Researcher: This site mixes acidic side chains with greasy helices and strands, so a binder must cover hydrophobic surface while accommodating negative charge. The target is a DUF2750 domain-containing protein from Aeromonadales, possibly a single domain of it.

Target sequence: MSDSHQQDYQRFLDEVTANHVMWGVRFGEEWVVCDSSEFEDTEVMPVWSTEAEAKAQCIDEWAEYIPFEISLAEFLEVWVEDMSEDGVRIGPNWDEDLDGVELDVLELVKALA

Starting minibinder: DEEDEEDEDDFEEELREILYLMRILQILRRLADYIDDDYARKILKKLAEIFRDLIFELYRRYLERRRGFGRSSYFRPFFRYRRRRRRRR

Here is the predicted structure of the unmutated complex.
Amino acid sequence: MSDSHQQDYQRFLDEVTANHVMWGVRFGEEWVVCDSSEFEDTEVMPVWSTEAEAKAQCIDEWAEYIPFEISLAEFLEVWVEDMSEDGVRIGPNWDEDLDGVELDVLELVKALA
Amino acid sequence: DEEDEEDEDDFEEELREILYLMRILQILRRLADYIDDDYARKILKKLAEIFRDLIFELYRRYLERRRGFGRSSYFRPFFRYRRRRRRRR
């Protein structure tokens, strides 16, 4: 984990705590997930603290995808439970290469508190 | 059916209270940054961390109670796998 990825993660915490919103990327009703770099057979959902960063990912083979808002209330109410049940981890503020911190969703909730 | 709606309203209110406490914690942390005395500032920040742990415990209990009632809404995100993108070498 590089210092720049840790700074991206801290910025996610700061901005979501202030704005109470985060952004995923989806096509239709299907949300983007990627392979975990830490665990086999484990998926990670990338999320961003700004719409602009999520939209920046929607190019090339991802051009049909759109950024989509998840309020902090929705995240806490439904996303945390569903992701935990399915074993999906979360990747906050990943860079253009989809590199960054990944962690358990309950650890993210604790950090956002 | 009507009982399910009342339980959902109770869970919504409980979550709203947790979100409100998170906002109070944010204010407490900003207030701590305005304290000139280093020792007092450090104590206030330690108290803020204790409050954070309490908020997280309240959230964990909320999740446990919600799971005990079952899922009143069948919200299931539909995930689509994508390989990680590589733009340059």

Modeller: All structures and binding effects here are predictions, not measurements. Initially, the binder's two helices cover the target's helical patch around L76 and V109, while its arginine-rich tail reaches target W79 and D82. Each variant makes swaps in the incumbent, the best binder so far.

Researcher: What do D7E, Q26H, R52Q and R85Y do?

Modeller: Predicted affinity is higher, making this the incumbent. The binder repositions. Its R85 only grazed the target, whereas Y85 nestles among target V32, E61, W62 and Y65 and forms backbone hydrogen bonds with V33 and D35. Binder H26 adds contact with target A18, Q52 adds a hydrogen bond to target A113, and position 7 stays unengaged. The tail's new grip plausibly helps, though no swap is isolated.

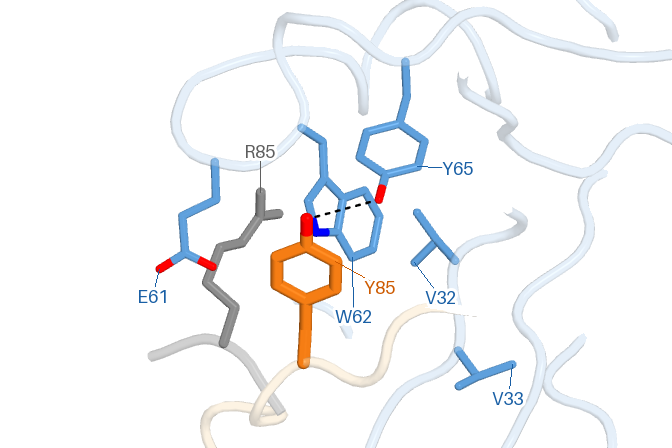
R85Y beside target V32, W62 and Y65, with the old binder overlaid on the new pose, the old side chain gray, the new orange and target residues blue. Dashes in these pictures mark polar contacts in a single prediction; the description keeps to bonds found in a majority of the models.

Researcher: And R23V, F75N, F79Y and R87Q?

Modeller: It scores about level, so the incumbent stays. Binder V23 loosens against target H20, Q87 gives up a salt bridge to target E102, and Y79 trades the target's M83 region for W79. New contacts, including binder N75 against target V78, may compensate.

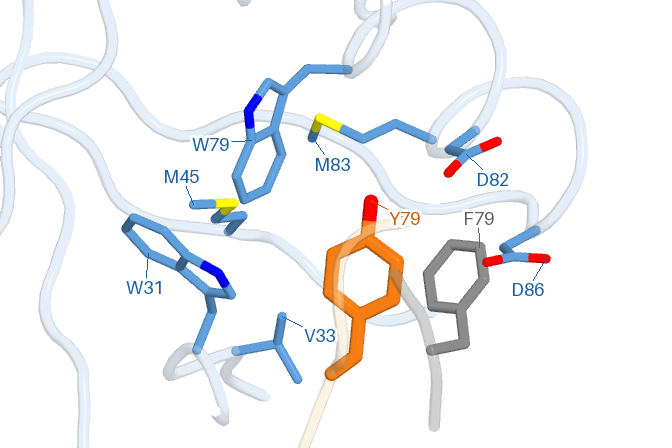
F79Y with target W79, D82 and M83.

Researcher: What about F56Y, Y62K and R82Y?

Modeller: This variant scores far below the incumbent. Binder Y56 still meets target V109 and K110, K62 loses a marginal contact, and Y82 reaches target W31 but forfeits the E43 salt bridge. Binder R66 and R67 also lose their bridges to target E77 and E81, so the trouble may lie along the second helix.

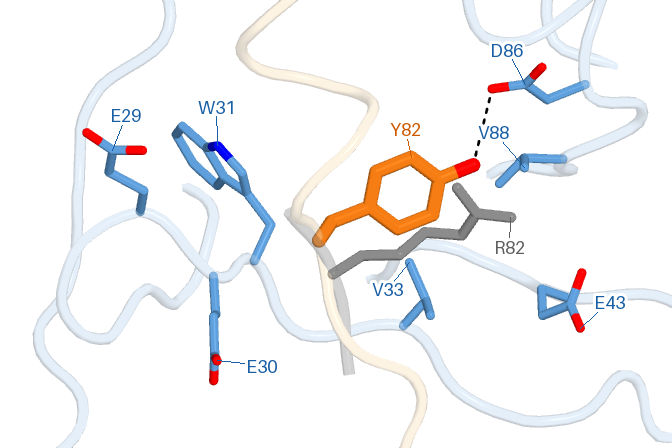
R82Y with target W31, V33 and E43.

Researcher: How do F78E, R82Y and Y85D fare?

Modeller: They score above the incumbent, and this variant replaces it. The binder's strand realigns: E78 gives up aromatic packing but pairs backbones with target W31, despite nearby E30. Binder D85 disengages, while Y82 takes over the backbone pairing with target V33 and the contacts with E61 and W62. R82Y also appears in the previous variant, so its value probably depends on accompanying swaps.

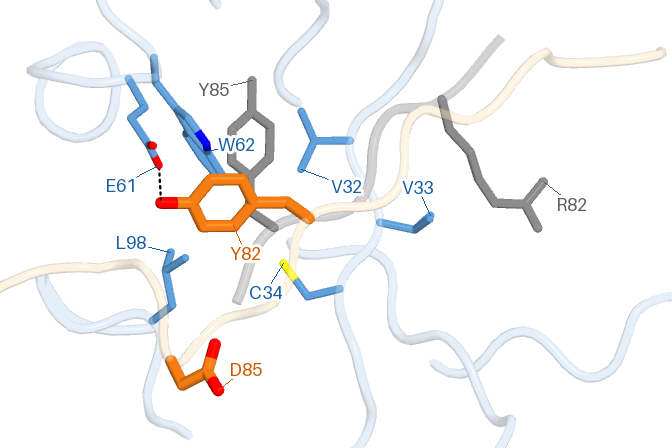
R82Y and Y85D near target V33, E61 and W62, with the old binder overlaid.

Researcher: Take R29Y, L63P, F75Y and E78K.

Modeller: Predicted affinity is much lower. Binder K78 gains a salt bridge to target E43 but loses the W31 backbone pairing. Binder Y29 drops its hydrogen bond to target A113, and Y75 detaches. Proline at 63 may also distort the binder's second helix.

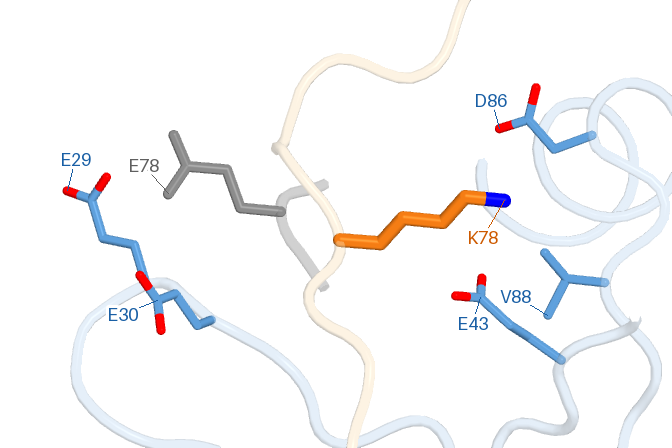
E78K with target E30 and E43.

Researcher: Suppose we make Y82A, D85Y and R88D.

Modeller: The result scores below the incumbent. Binder A82 loses the tyrosine's whole foothold around target W62, and the restored Y85 merely brushes V33 to D35. Binder D88 sheds only a faint contact, so losing the ring is the likelier cost.

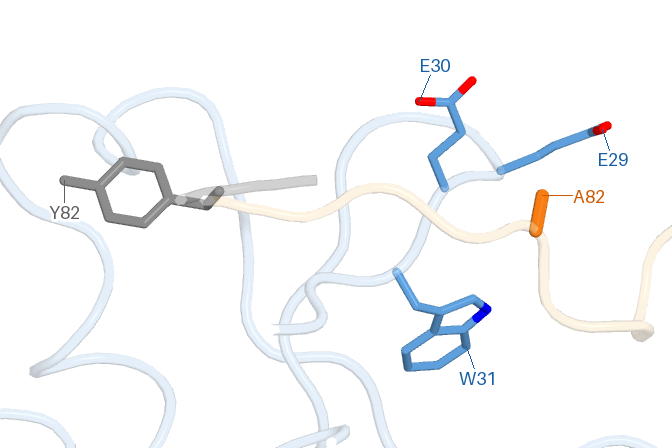
Y82A near target E30 and W31, with the old binder overlaid.

Researcher: What happens with G70R, R87G and R88D?

Modeller: Predicted affinity is lower. Binder R87 hydrogen-bonded to target Q57 and the E96 backbone, which glycine cannot reach. Binder R70 finds no partner, and D88 brings negative charge near target E61, possibly adding repulsion.

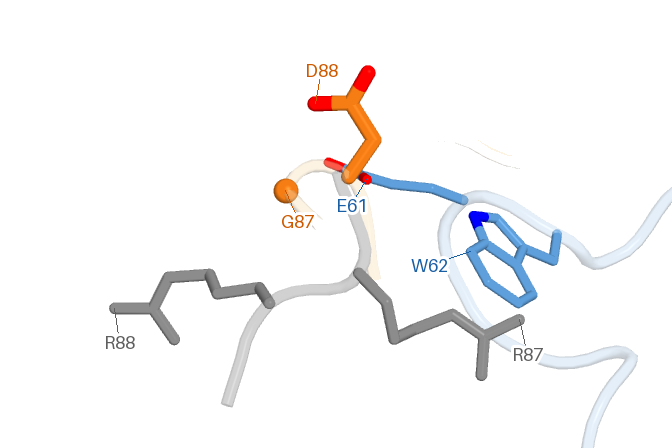
R87G and R88D near target E61 and W62, with the old binder overlaid.

Researcher: And R23K, L25A, R80F and R84D?

Modeller: That combination scores below the incumbent. Binder F80 loses the backbone pairing with target W31 and V33. Binder D84 finds target V33 and W62 but abandons arginine's contacts with W94, L98 and E102. In the first helix, K23 loses a hydrogen bond to target H20 and A25 recedes from A113, so the cost may be shared.

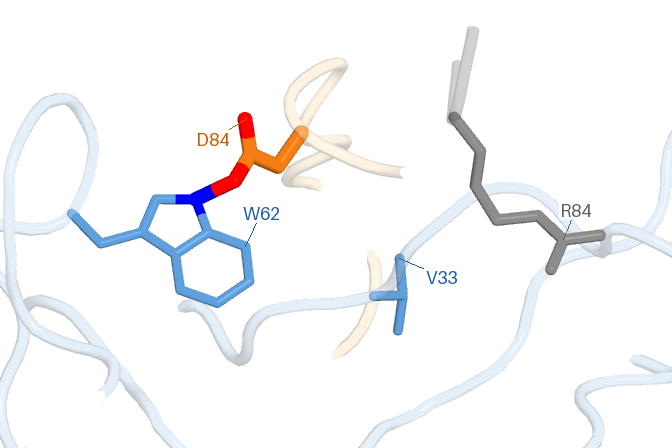
R84D near target V33 and W62, with the old binder overlaid.

Researcher: How about Q52H, F56M, Y59W and Y62S?

Modeller: The variant scores far below the incumbent, and its placement is too uncertain to read contacts. Binder Q52, F56 and Y59 previously held the target's L76, V109 and K110 patch, with Y62 peripheral. Reshaping them together may spoil that fit.

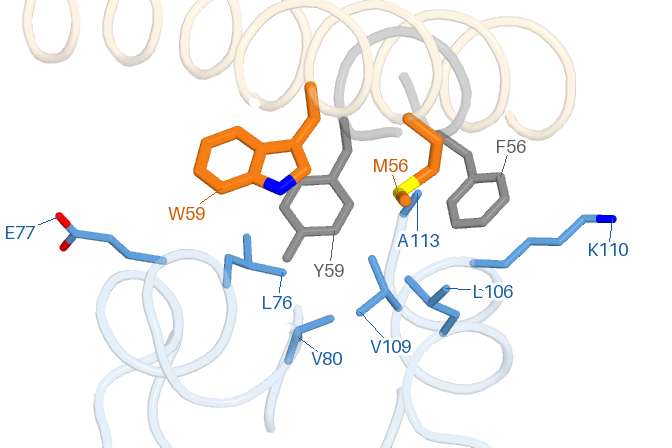
Y59W and F56M laid onto the incumbent's pose, near target L76, V80 and V109.

Researcher: What comes of R23E, I55M, Y59F and R67K?

Modeller: Much lower predicted affinity. Binder F59 keeps its hydrophobic contacts, but without a hydroxyl it cannot bond to the target's L76 backbone. Binder E23 loses the hydrogen bond to target H20, K67 loses the E81 salt bridge, and M55 still meets A113. With packing largely preserved, these polar links seem important.

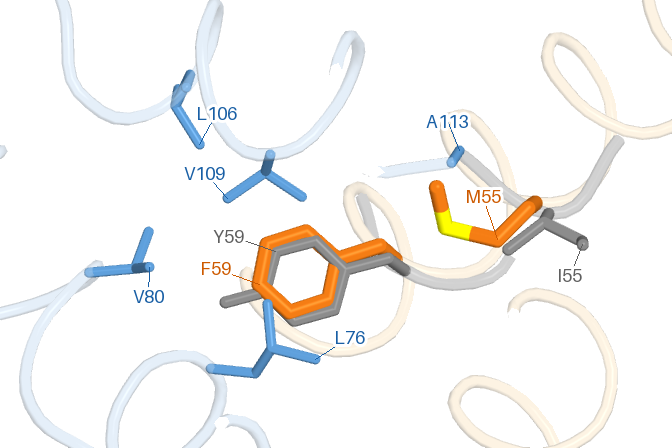
Y59F and I55M with target L76, V109 and A113.

Researcher: Consider L15F, L25M, R67D and F79V.

Modeller: It scores below the incumbent. Binder F15 adds target A73, but the binder moves and M25 leaves A113. Binder D67 cannot bridge to target E81, and the smaller V79 loses target W31, V33 and W79, probably leaving that hydrophobic surface less covered.

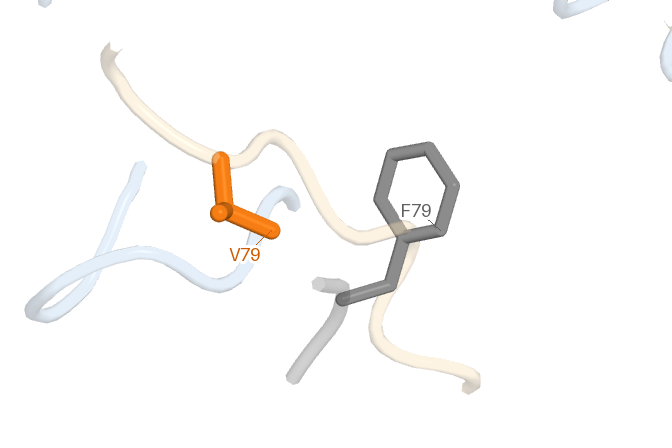
F79V with the old binder overlaid and no target residue close enough to draw.

Researcher: And I55E, R80M and R83K?

Modeller: Predicted affinity is lower here. Binder M80 preserves packing and backbone pairing but loses the bonds to target E30 and Y65. Binder K83 stays marginal. E55 still touches target A113, though a carboxylate beside the target's chain end may be unfavorable.

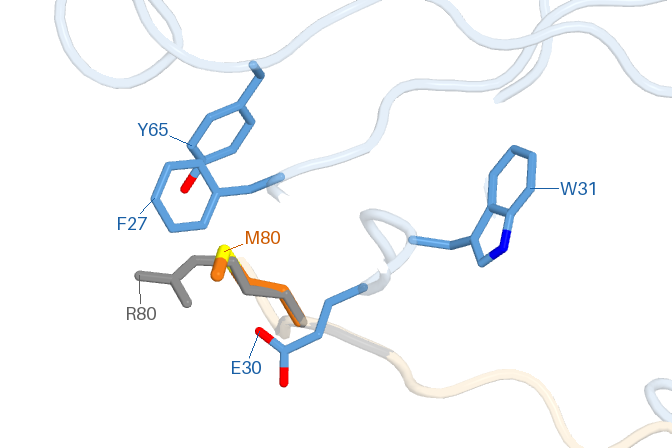
R80M with target F27, E30 and Y65.

Researcher: What of Y62P, E78M, F79M and Y82H?

Modeller: They score far below the incumbent. The binder's strand slips: M78 detaches, M79 leaves target W31 and V33, and H82 pairs with them where R80 did. Proline at 62 may disrupt the binder's helix, consistent with R66 losing its bridge to target E77.

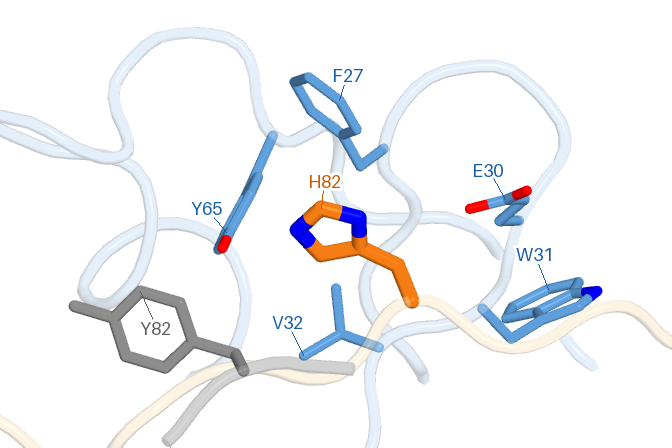
Y82H near target F27, W31 and Y65, with the old binder overlaid.

Researcher: Where do Q52A, L63I, R80S and R89W land?

Modeller: Below the incumbent's score. Binder A52 loses hydrogen bonds to the target's K110 and A113 backbone. Binder S80 keeps the strand pairing but is too short to cover target F27 and Y65. Either could matter, whereas I63 remains peripheral and W89 unengaged.

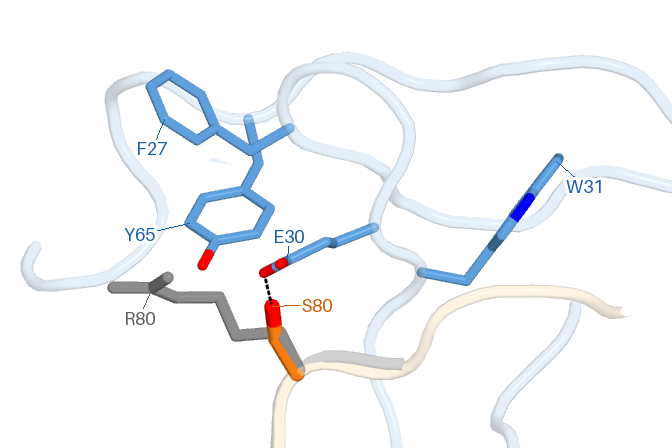
R80S with target F27, E30 and Y65.

Researcher: What about P77E, Y82G and R84G?

Modeller: Predicted affinity is lower. Binder E77 leaves target W79 and D82. Binder G82 still pairs backbones, in a shifted alignment, but the glycines surrender the side-chain contacts around target W62, W94 and L98. Backbone pairing alone seems insufficient.

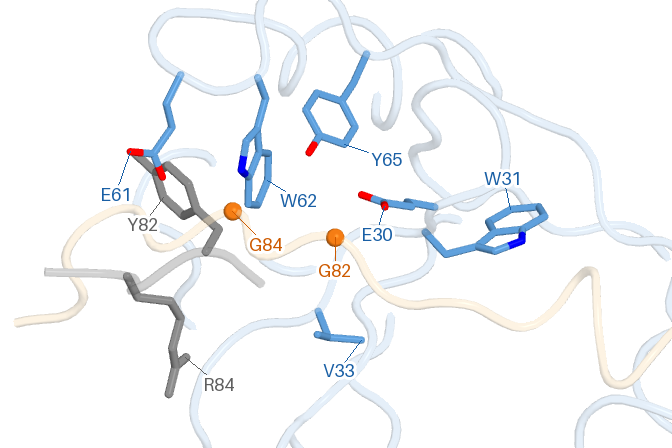
R84G and Y82G near target W31, V33 and W62, with the old binder overlaid.

Researcher: And P77H, R80L and R88Y?

Modeller: Predicted affinity is essentially unchanged, and the incumbent stays. Binder L80 retains backbone pairing and contact with target F27 and Y65, without the E30 salt bridge. Binder H77 adds hydrogen bonding to target D82, as Y88 does to D99. That bridge is either dispensable or offset by these gains.

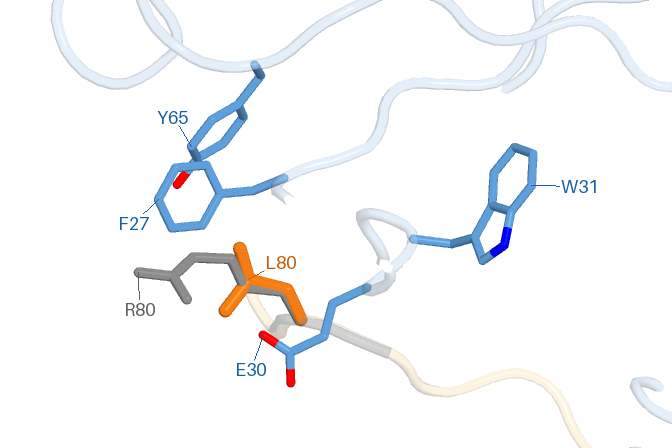
R80L with target F27, E30 and Y65.

Researcher: How do H26V, P77R, R80Y and Y81W compare?

Modeller: They score far below the incumbent. Binder V26 loses target A18, while R77 trades target W79 for a salt bridge to D86. Binder Y80 and W81 only skim the target's strand, and the backbone pairing at binder 78 and 80 disappears. The larger rings may not fit this alignment.

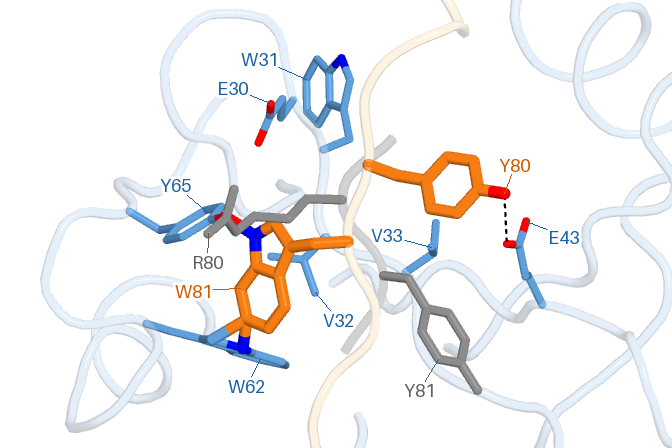
R80Y and Y81W with target E30, W31 and V33.

Researcher: What do R80E, R84K and R86H give?

Modeller: Lower predicted affinity. Binder E80 keeps its backbone pairing but faces like-charged target E30. Binder K84 retains only target L98, suggesting that charge alone cannot replace arginine's hydrogen bonding, and H86 loses the bridge to target E61.

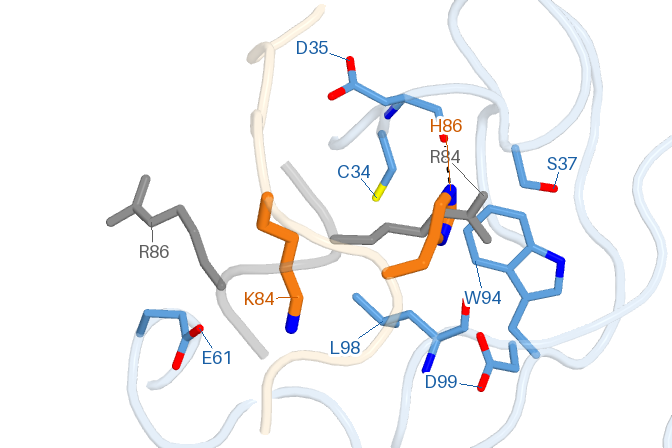
R84K and R86H with target D35, E61 and L98.

Researcher: Which design is best overall?

Modeller: The fourth variant, which scores far above the start and has a confidently predicted interface. Its net swaps are D7E, Q26H, R52Q, F78E, R82Y and R85D.

Final sequence: DEEDEEEEDDFEEELREILYLMRILHILRRLADYIDDDYARKILKKLAEIFQDLIFELYRRYLERRRGFGRSSYFRPEFRYYRRDRRRR

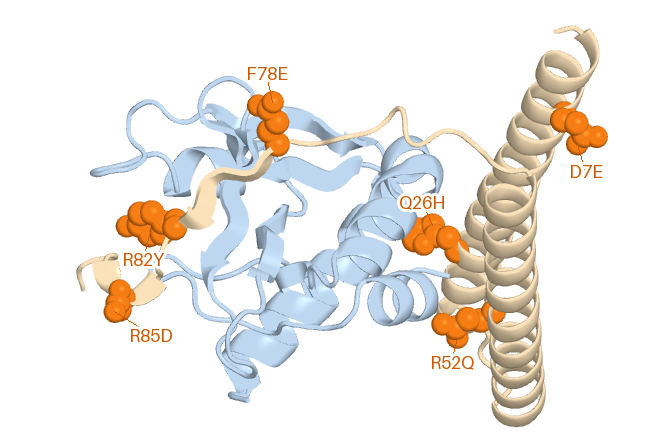
The final complex, with the target pale blue, the binder pale orange and side chains that differ from the start as orange spheres.

Researcher: What does this target want from a binder?

Modeller: The predictions favor two gripping regions, though grouped swaps leave individual contributions uncertain. On the binder's helices, they favor hydrophobic L15, L19 and F56 against the patch around target L76 and V109, with Y59 supplying both ring and hydroxyl. Binder Q52 hydrogen-bonds to the target's terminal backbone, and R66 and R67 meet target E77 and E81.

In the tail, they favor binder positions 78 to 82 pairing with target W31 and V33, with aromatics at 79 and 82 and arginine or perhaps leucine at 80. Arginines at binder 84, 86 and 87 suit the target's acidic loops. They disfavor prolines in the second helix, shrinking the tail's anchors, acids replacing salt-bridging arginines, and swaps that gain a salt bridge while losing the strand pairing.